Our target is a DUF1993 domain-containing protein from Sphingomonadales.

Target sequence: MPISLYDALVPSWLQIAQAVRGLLDKAEGWCTEKGVAESEILNARLADDMFPLTFQIASVANHSFGAIKGARAGVFSPVPPATPPASIADLKAILDEAIAGLKQVTAEEMEGFIGRDMRFSVPAHGIEMPFTAENYLLSFAQPNFYFHATTAYDILRARGVELGKRDFLGAVRIKAD

Starting minibinder: GLDPEDLAELEAILRESETKDPTPTAYEAWRLSYDAEAKGVTDFTPEEKAMYRRIFAPFERDM

This is the structural model for those sequences.
């Protein structure tokens, strides 16, 4: 039996989204311990032309549960936070909403997307890209998810938060005997 | 296209982006376009698209 679309995406989306939330827990504790204003972390970026941590976290949500919402609707447009995040707690709330949504997704729903049309649409920038739903999820959403999750890790690590690769990987699924 | 109030707001965001940190104005522009789309705007004018490109130009390689 080939691996299902659900098995290819949802358990790993949950694993990494939960791990990224854990990075934010550590960043929050680090800010308190070191007397660093959370705004310094929220606005931190790896390069002047890269988006800051706030955008990276919003994108982690948009390219996981947001992508599933896009598959349901047949179209995805990146969703901005309702208000600009003002705290690490606000970033954790963004991830918590995505995690809660991912936990409700079933294998039956995921299989039901296969073969459907969907598009990535940003009309203000003149962007319209058609996909099958499975190719959107596997070739666009999944790589983007890991890009932004890794960038979030790297921003925090570069600022001095005490993180290692195991913090990023989270709960890997080791084979049971 | 945008209605006149939203167009004026986009123009204000663009001016603001040219004189300070572009990240807050990028968030404002993103929210404006998302809200306009929800109201049924789907065919932005060439001038409006050019303004969005200018606001997001600092982040072009990350877009």
């Amino acid at each position: 039996m080939p691996i299902s679309l659900y098995d290819a995406l949802v358990p790993s989306w949950l694993q990494i989204a939960q791990a990224v939330r854990g990075l934010l827990d550590k960043a929050e504790g680090w800010c308190t311990e070191k007397g660093v204003a959370e705004s310094e972390i929220l606005n931190a970026r790896l390069a002047d032309d890269m988006f800051p941590l706030t955008f990276q976290i919003a994108s982690v949500a948009n390219h996981s549960f947001g992508a599933i919402k896009g598959a349901r609707a047949g179209v995805f447009s990146p969703v901005p936070p309702a208000t600009p995040p003002a705290s690490i707690a606000d970033l954790k709330a963004i991830l918590d909403e995505a995690i809660a949504g991912l936990k409700q997704v079933t294998a039956e729903e995921m299989e039901g997307f296969i073969g459907r049309d969907m598009r990535f649409s940003v009309p203000a920038h003149g962007i319209e890209m058609p996909f099958t739903a499975e190719n959107y999820l596997l070739s666009f959403a999944q790589p983007n998810f890991y890009f932004h999750a890794t960038t979030a890790y790297d921003i925090l690590r570069a600022r001095g938060v005490e993180l290692g690769k195991r913090d990023f990987l989270g709960a890997v699924r080791i084979k049971a005997d | 296209g945008l209605d006149p109030e939203d167009l004026a707001e986009l123009e204000a965001i663009l001016r603001e982006s040219e004189t300070k940190d572009p990240t807050p104005t990028a968030y404002e522009a993103w929210r404006l376009s998302y809200d306009a789309e929800a109201k049924g705007v789907t065919d932005f004018t060439p001038e409006e698209k050019a303004m969005y490109r200018r606001i997001f130009a600092p982040f072009e390689r990350d877009m």

Every structure and every change in binding here comes from computer prediction, with nothing measured in a lab.

## Step 1: Positions 21, 42, 49 and 62

We begin with Asp21Trp, Thr42Met, Lys49Val and Asp62Met, using the starting binder as the template. Asp21 and Thr42 only graze the target's Arg45 and Pro123, respectively, while Lys49 rests against its Gly126. Asp62 lies against target Met50 and Phe51 and hydrogen-bonds to the Phe51 backbone.

In the prediction, this set seems to hurt binding badly. No reliable bound arrangement emerges. Methionine cannot reproduce aspartate's side-chain hydrogen bonding, which may matter, but any of the mutations could contribute.

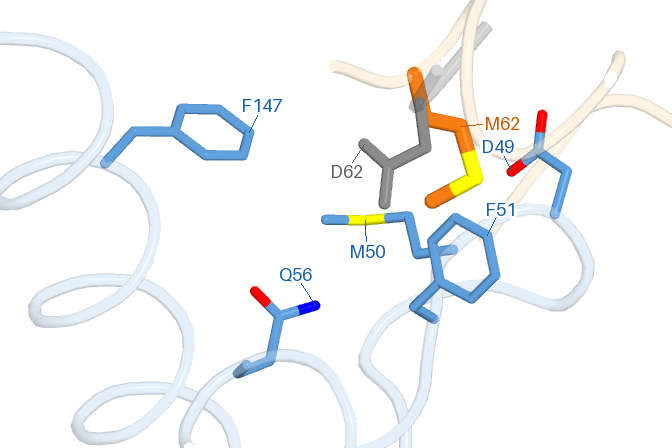
Asp62Met near target Met50 and Phe51, overlaid on the template's pose, with the old side chain gray, the new one orange and target residues blue. Throughout, dashed lines are the polar contacts of just the one model drawn; the text counts only contacts that most of the models share.

## Step 2: Positions 59 and 62

Next come Phe59Tyr and Asp62Trp. Both original residues sit in the binder's tail, against target Met50 and Phe51.

Predicted binding deteriorates. Tyr59 keeps those neighbors and adds a hydrogen bond to target Arg45. Trp62 touches Phe51 but gives up Met50 and the backbone bond, and the binder's Met63 loses Phe51. The bulky tryptophan may disturb the tail more than the new bond can repay.

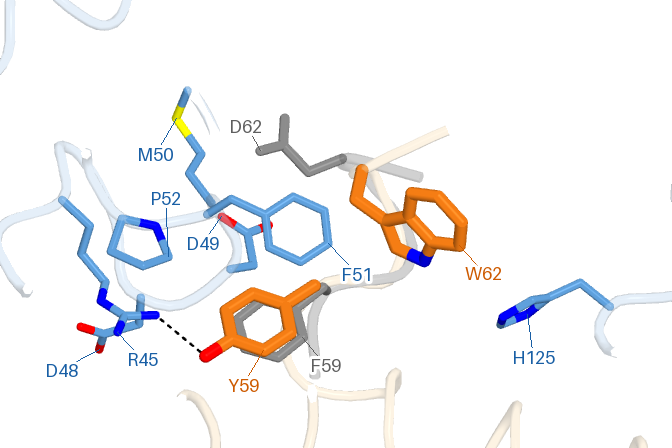
Phe59Tyr and Asp62Trp near target Arg45, Met50 and Phe51.

## Step 3: Positions 31 and 59

Now take Arg31Lys and Phe59Leu. Arg31 brushes target Pro80, Pro81 and Ala82, and Phe59 leans on target Met50 and Phe51.

Against the template, modelled binding is much weaker, with no trustworthy placement. Leucine is hydrophobic but lacks a broad ring, so it may cover that patch poorly. We cannot separate its effect from the lysine's.

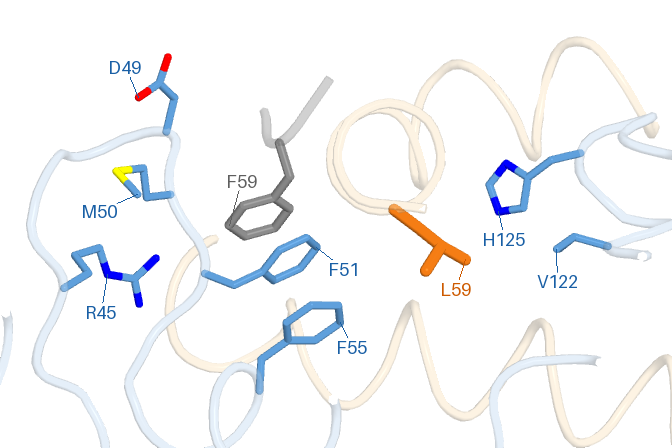
Phe59Leu near target Met50 and Phe51, overlaid on the template's pose.

## Step 4: Positions 27 and 44

Here we have Tyr27Glu and Phe44Ile. Tyr27, in the binder's second helix, contacts target Phe55 and Pro81. Phe44, in the following loop, covers target Pro123 and Ala124.

Computed binding falls sharply below the template's, and the complex is left uncertain. Aromatic rings stack well against prolines, so removing these, and bringing a charge to a nonpolar surface, is plausibly costly.

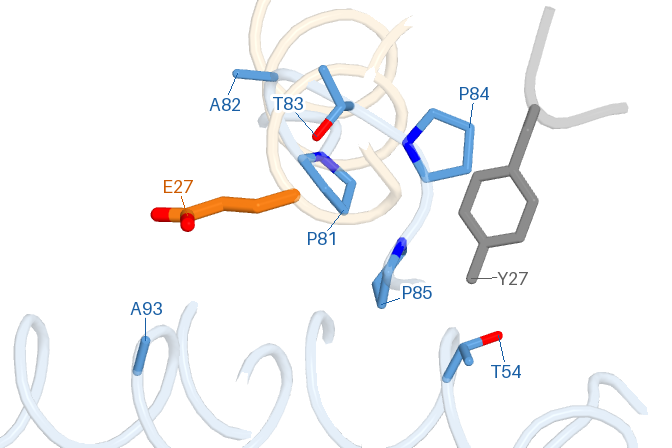
Tyr27Glu near target Pro81, Thr83 and Pro84, overlaid on the template's pose.

## Step 5: Positions 31 and 34

Consider Arg31Glu with Tyr34Ser. Arg31 skirts the target's proline-rich loop around Pro81, and Tyr34 lies over Val79 and Pro80 of that loop.

The calculation suggests far poorer binding and gives no dependable pose. Serine is probably too small to replace the ring, though the charge reversal could also play a part.

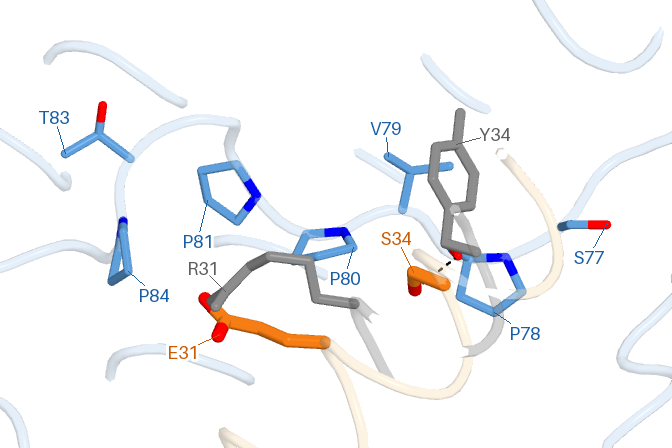
Tyr34Ser and Arg31Glu beside target Val79, Pro80 and Pro81.

## Step 6: Positions 21 and 62

The mutations are Asp21Glu and Asp62Ala. Asp21 sits at the edge of target Arg45, and Asp62 hydrogen-bonds to the target's Phe51 backbone.

With both present, the binder's hold is expected to loosen greatly. It finds no convincing position. Glutamate preserves the charge, whereas alanine removes the hydrogen-bonding group, making position 62 the likelier suspect.

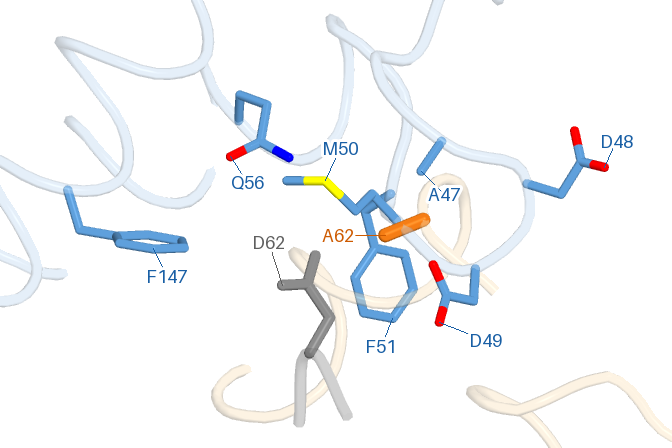
Asp62Ala near target Met50 and Phe51, overlaid on the template's pose.

## Step 7: Positions 23 and 58

We turn to Thr23Ser and Pro58Lys. Thr23 hydrogen-bonds to target Arg45 and touches Pro52, while Pro58 hardly reaches target Asp49.

This pair seems to help predicted binding, and it becomes the template. Ser23 keeps Pro52 but releases Arg45, which now forms a salt bridge with the binder's Asp21. Lys58 lies along target Asp48 and Asp49, forming a salt bridge with Asp48. The binder's Tyr27 also gains a hydrogen bond to the target's Ala82 backbone. The new charge pairs may outweigh Lys58's proximity to the positive Arg45.

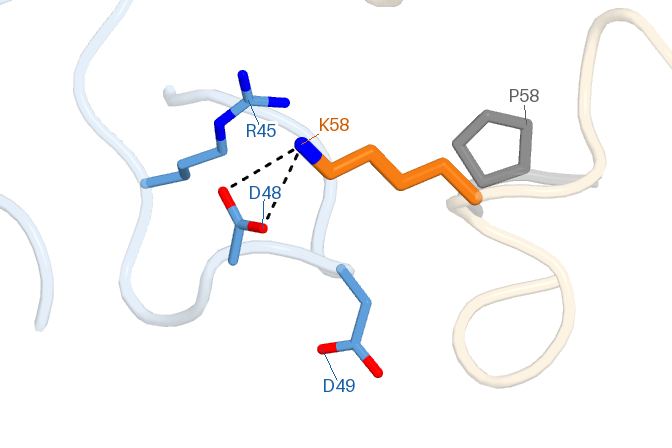
Pro58Lys beside target Arg45, Asp48 and Asp49.

## Step 8: Positions 23, 44, 49 and 59

This step combines Ser23Val, Phe44Leu, Lys49Phe and Phe59Tyr. On the target, Ser23 meets Pro52, Phe44 covers Pro123 and Ala124, Lys49 skims that same loop, and Phe59 spans Asp49 through Phe51.

Modelled binding deteriorates severely, leaving no clear complex. Tyr59 still allowed a pose in step 2, so suspicion leans toward the other mutations, perhaps the loss of the ring at 44.

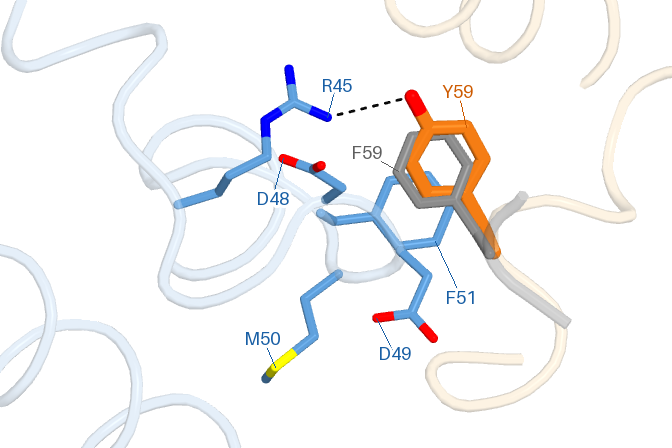
Phe59Tyr near target Asp49, Met50 and Phe51.

## Step 9: Positions 62 and 63

At the binder's tip we try Asp62Ile and Met63Tyr. Asp62 holds the target's Phe51 backbone, and Met63 touches target Phe51 and His125.

Compared with the template, predicted binding is far weaker. Ile62 makes no lasting contact, while Tyr63 settles against target Phe120, His125 and Ile127. The binder's Lys58 loses its salt bridge, and its Glu60 bonds backbone to backbone with target Asp49, bringing like charges together. The tail appears to rearrange at the expense of its anchors.

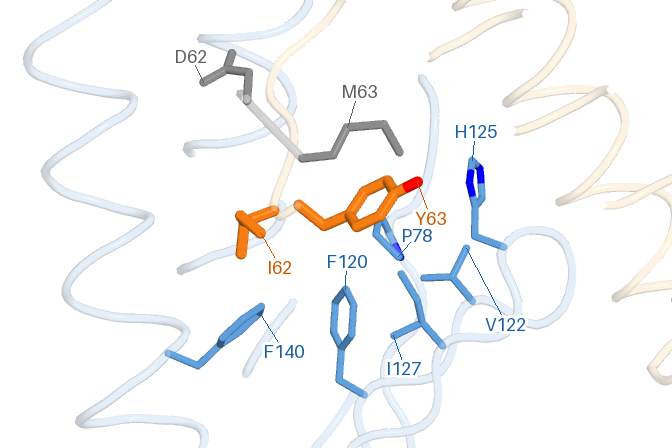
Met63Tyr and Asp62Ile near target Phe120, His125 and Ile127, with the old binder overlaid on the new pose.

## Step 10: Positions 30 and 59

Next are Trp30Leu and Phe59Ile. Trp30 spans target Phe55 and Pro78 through Pro81, hydrogen-bonding to the Pro78 backbone. Phe59 covers target Asp49 through Phe51.

Computed binding drops far below the template's, without a credible docked structure. Leucine has neither tryptophan's broad face nor its hydrogen-bond donor, and losing the ring at 59 probably compounds the problem.

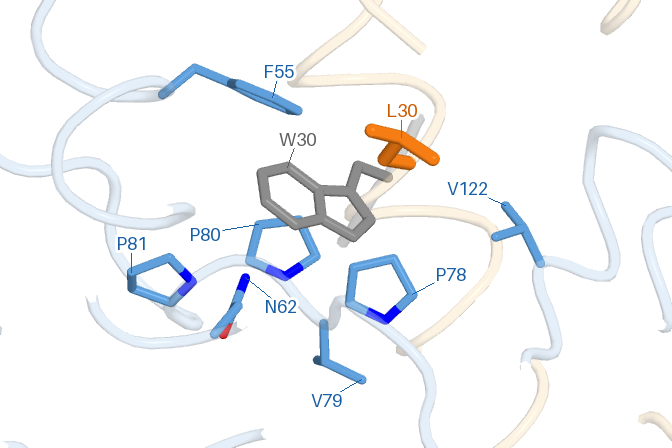
Trp30Leu among target Phe55, Pro78, Val79, Pro80 and Pro81.

## Step 11: Positions 21 and 37

Now we make Asp21Leu and Glu37Gln. Asp21 forms the salt bridge with target Arg45, and Glu37 hydrogen-bonds to target Ser77 while touching Pro123.

The model suggests much poorer binding. Gln37 preserves both interactions, but Leu21 disengages. The binder's Ser23 also loses target Pro52, and its Lys58 loses the salt bridge to Asp48. Removing the acid at 21 is the more plausible cause.

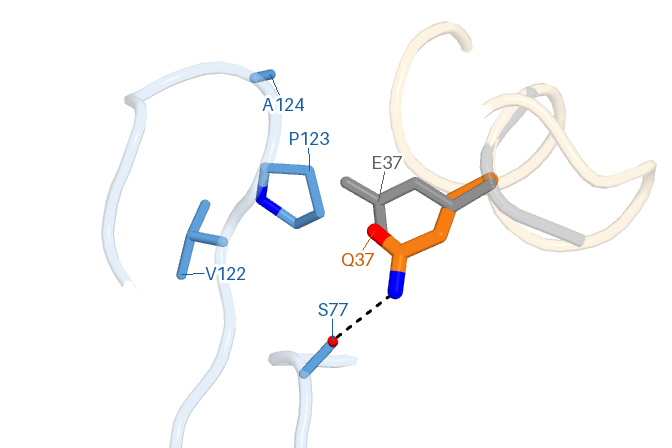
Glu37Gln beside target Ser77 and Pro123.

## Step 12: Positions 44 and 63

Take Phe44Asn and Met63Gln. Phe44 lies on target Pro123 and Ala124, and Met63 on target Phe51 and His125.

With these mutations, the predicted grip loosens drastically, and no pose can be trusted. Each puts a polar amide in place of a hydrophobic side chain, likely a poor match for these largely nonpolar contacts.

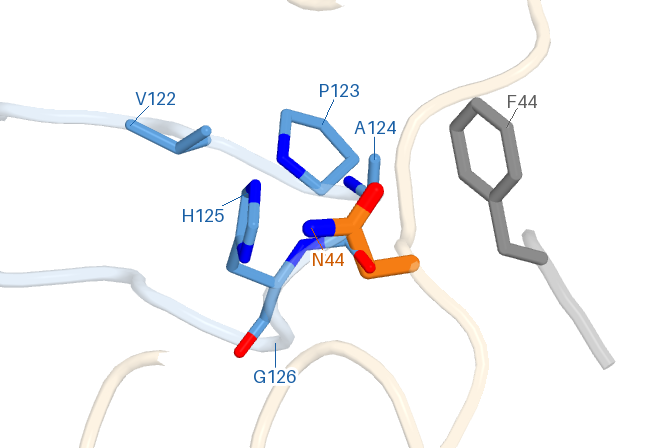
Phe44Asn near target Pro123 and Ala124, overlaid on the template's pose.

## Step 13: Positions 27 and 33

Here are Tyr27Ile and Ser33Phe. Tyr27 now rests on target Pro81 and Pro84 and hydrogen-bonds to the backbone of Pro81 and Ala82. Ser33 just grazes target Ala124.

The pair seems to hurt modelled binding heavily. Ile27 touches target Pro52, Pro81 and Thr83 but loses the hydrogen bonds. Phe33 reaches target Ala124 as the binder's Phe44 loses it, so the added ring may merely displace an existing one.

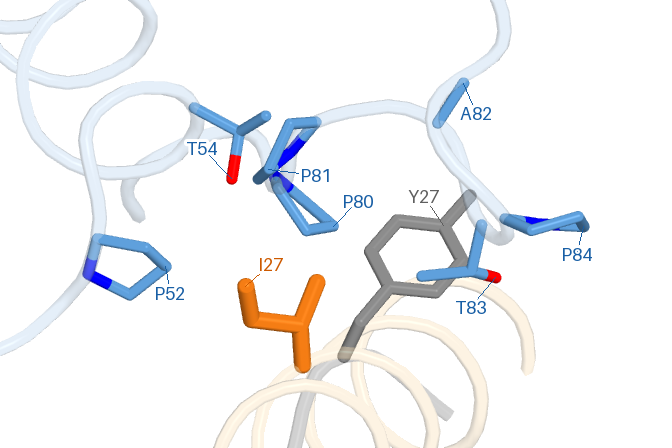
Tyr27Ile near target Pro52, Pro81, Ala82 and Thr83.

## Step 14: Positions 9, 37, 49 and 52

This step brings Glu9Arg, Glu37Gln, Lys49Ile and Tyr52Phe. Glu9 has no persistent partner on the target. Glu37 meets target Ser77 and Pro123, Lys49 skims the loop around target Ala124, and Tyr52 touches Ala124 itself.

Predicted binding improves, and all four enter the template. Arg9 stays off the interface, while Gln37 and Phe52 keep their predecessors' contacts. Ile49 nestles against target Ala124 and His125, and the binder's Arg53 gains a hydrogen bond to the His125 backbone. A closer fit to this loop may explain the gain, though no mutation is isolated. Gln37's presence here also supports suspecting Leu21 in step 11.

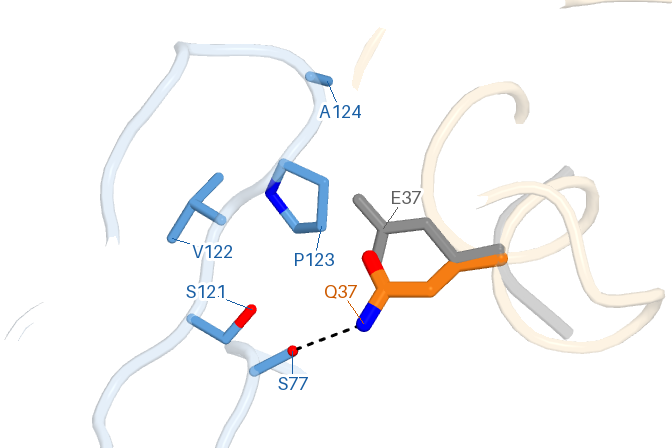
Glu37Gln with target Ser77, Pro123 and Ala124.

## Step 15: Positions 27 and 44

We revisit this pair with Tyr27Gln and Phe44Ser. Tyr27 contacts target Phe55 and the Pro81 to Pro84 stretch, with its backbone bonds intact. Phe44 covers target Pro123 and Ala124.

Beside the template, computed binding is much weaker. Gln27 only brushes target Pro52 and Thr54. Ser44 hydrogen-bonds to the target's Pro123 backbone, but the binder's Ile49 loses Ala124. Small polar contacts apparently cannot make up for the rings.

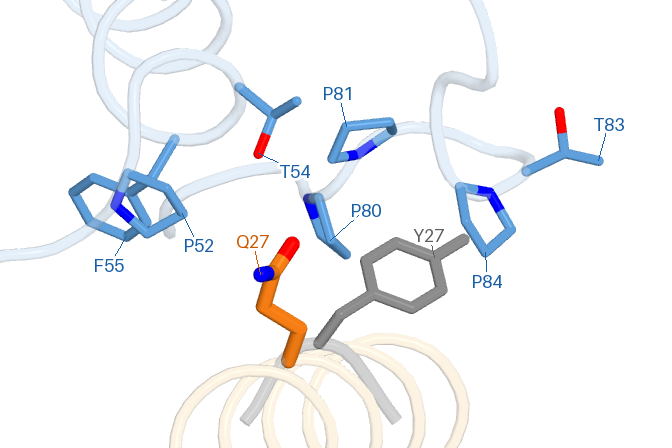
Tyr27Gln near target Pro52, Thr54, Phe55 and Pro81.

## Step 16: Positions 49, 53, 59 and 62

Next come Ile49Leu, Arg53Tyr, Phe59Glu and Asp62Gly. Ile49 and Arg53 engage the target's His125 loop, while Phe59 and Asp62 hold its Met50 and Phe51.

Predicted binding falls steeply from the template's, with no well-defined complex. Glutamate would put a negative charge near target Asp48 and Asp49, and glycine removes a hydrogen-bonding side chain. Both are plausible liabilities, though the other mutations may contribute.

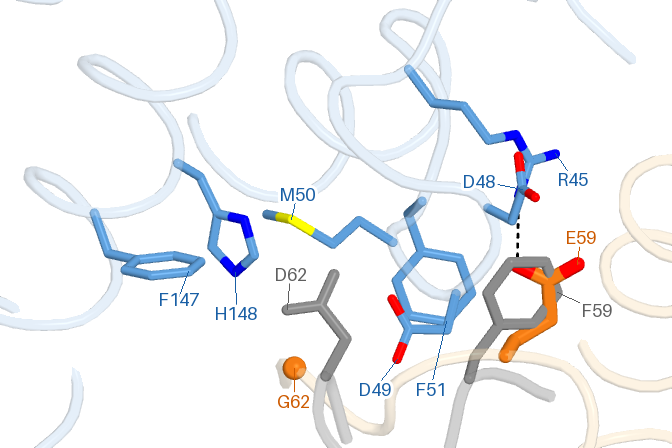
Phe59Glu and Asp62Gly near target Asp48, Asp49, Met50 and Phe51.

## Step 17: Positions 24 and 61

Now consider Pro24Val and Arg61Lys. Pro24, early in the second helix, has no regular contact with the target. Arg61 forms a salt bridge with target Asp49.

The calculation suggests better binding, so this becomes the template. Val24 remains clear of the target, and Lys61 gives up the salt bridge, only skimming Asp49. The contacts do not explain this improvement.

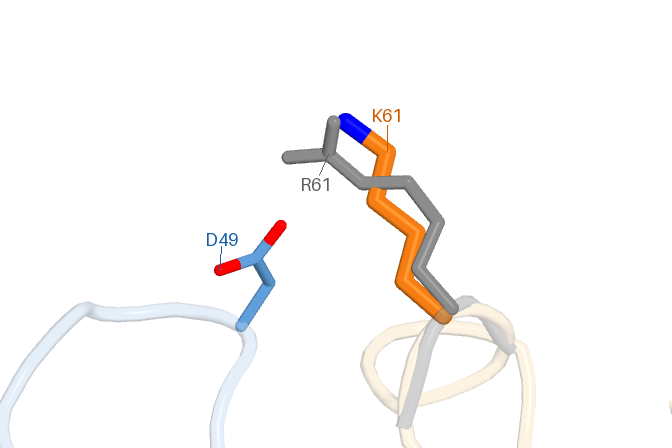
Arg61Lys beside target Asp49.

## Step 18: Positions 30 and 53

Here we make Trp30Tyr and Arg53His. Trp30 bridges target Phe55 and the Pro78 to Pro81 stretch, and Arg53 hydrogen-bonds to the target's His125 backbone.

With both in place, the hold is expected to loosen considerably. His53 keeps its backbone bond. Tyr30 hydrogen-bonds to the backbone of target Pro78 and Val79 but loses Phe55 and Pro81, and the binder's Gln37 loses its bond to target Ser77. The smaller ring probably cannot fill tryptophan's place.

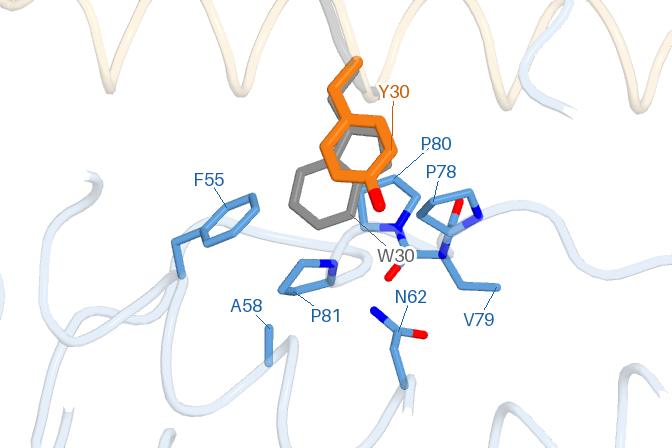
Trp30Tyr among target Phe55, Pro78, Val79 and Pro81.

## The design and its target

The best design overall comes from step 17, carrying Glu9Arg, Thr23Ser, Pro24Val, Glu37Gln, Lys49Ile, Tyr52Phe, Pro58Lys and Arg61Lys. Its modelled interface is confident, and its predicted binding is far better than the starting binder's.

Final sequence: GLDPEDLARLEAILRESETKDPSVTAYEAWRLSYDAQAKGVTDFTPEEIAMFRRIFAKFEKDM

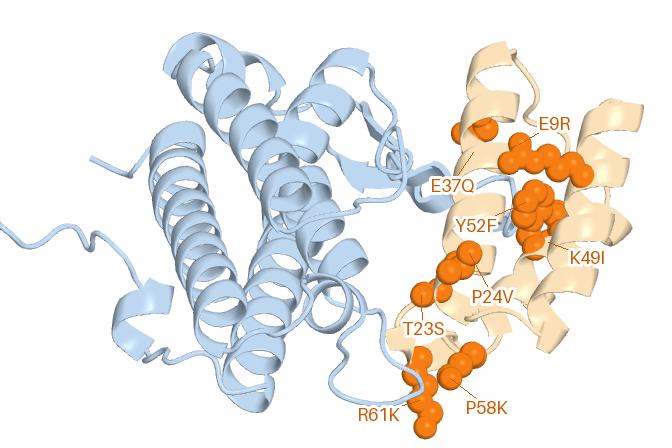
The final complex, with the target pale blue, the binder pale orange and side chains that differ from the start as orange spheres.

So what does this target want? Since the mutations always came in groups, our reading of each position is an inference. Along the target's Phe55 and proline-rich loop, the predictions favor large aromatics on the binder: Tyr27 and Trp30, which also hydrogen-bond to the backbone, and Tyr34. Nearby, either glutamine or glutamate at 37 can reach target Ser77.

Around target Pro123 to His125, they favor hydrophobic Phe44, Ile49 and Phe52, with Arg53 bonding to the backbone. At target Met50 and Phe51, they favor a tail carrying Phe59, Asp62 and Met63, supported by Phe56, which was never varied. Complementary charges complete the picture, with binder Asp21 facing target Arg45 and binder Lys58 beside target Asp48 and Asp49. The salt bridge from position 61 appears dispensable.

The predictions argue against shrinking the rings at 27, 30, 34, 44 and 59 or trading them for polar side chains, against crowding position 33, and against replacing Asp21 or Asp62.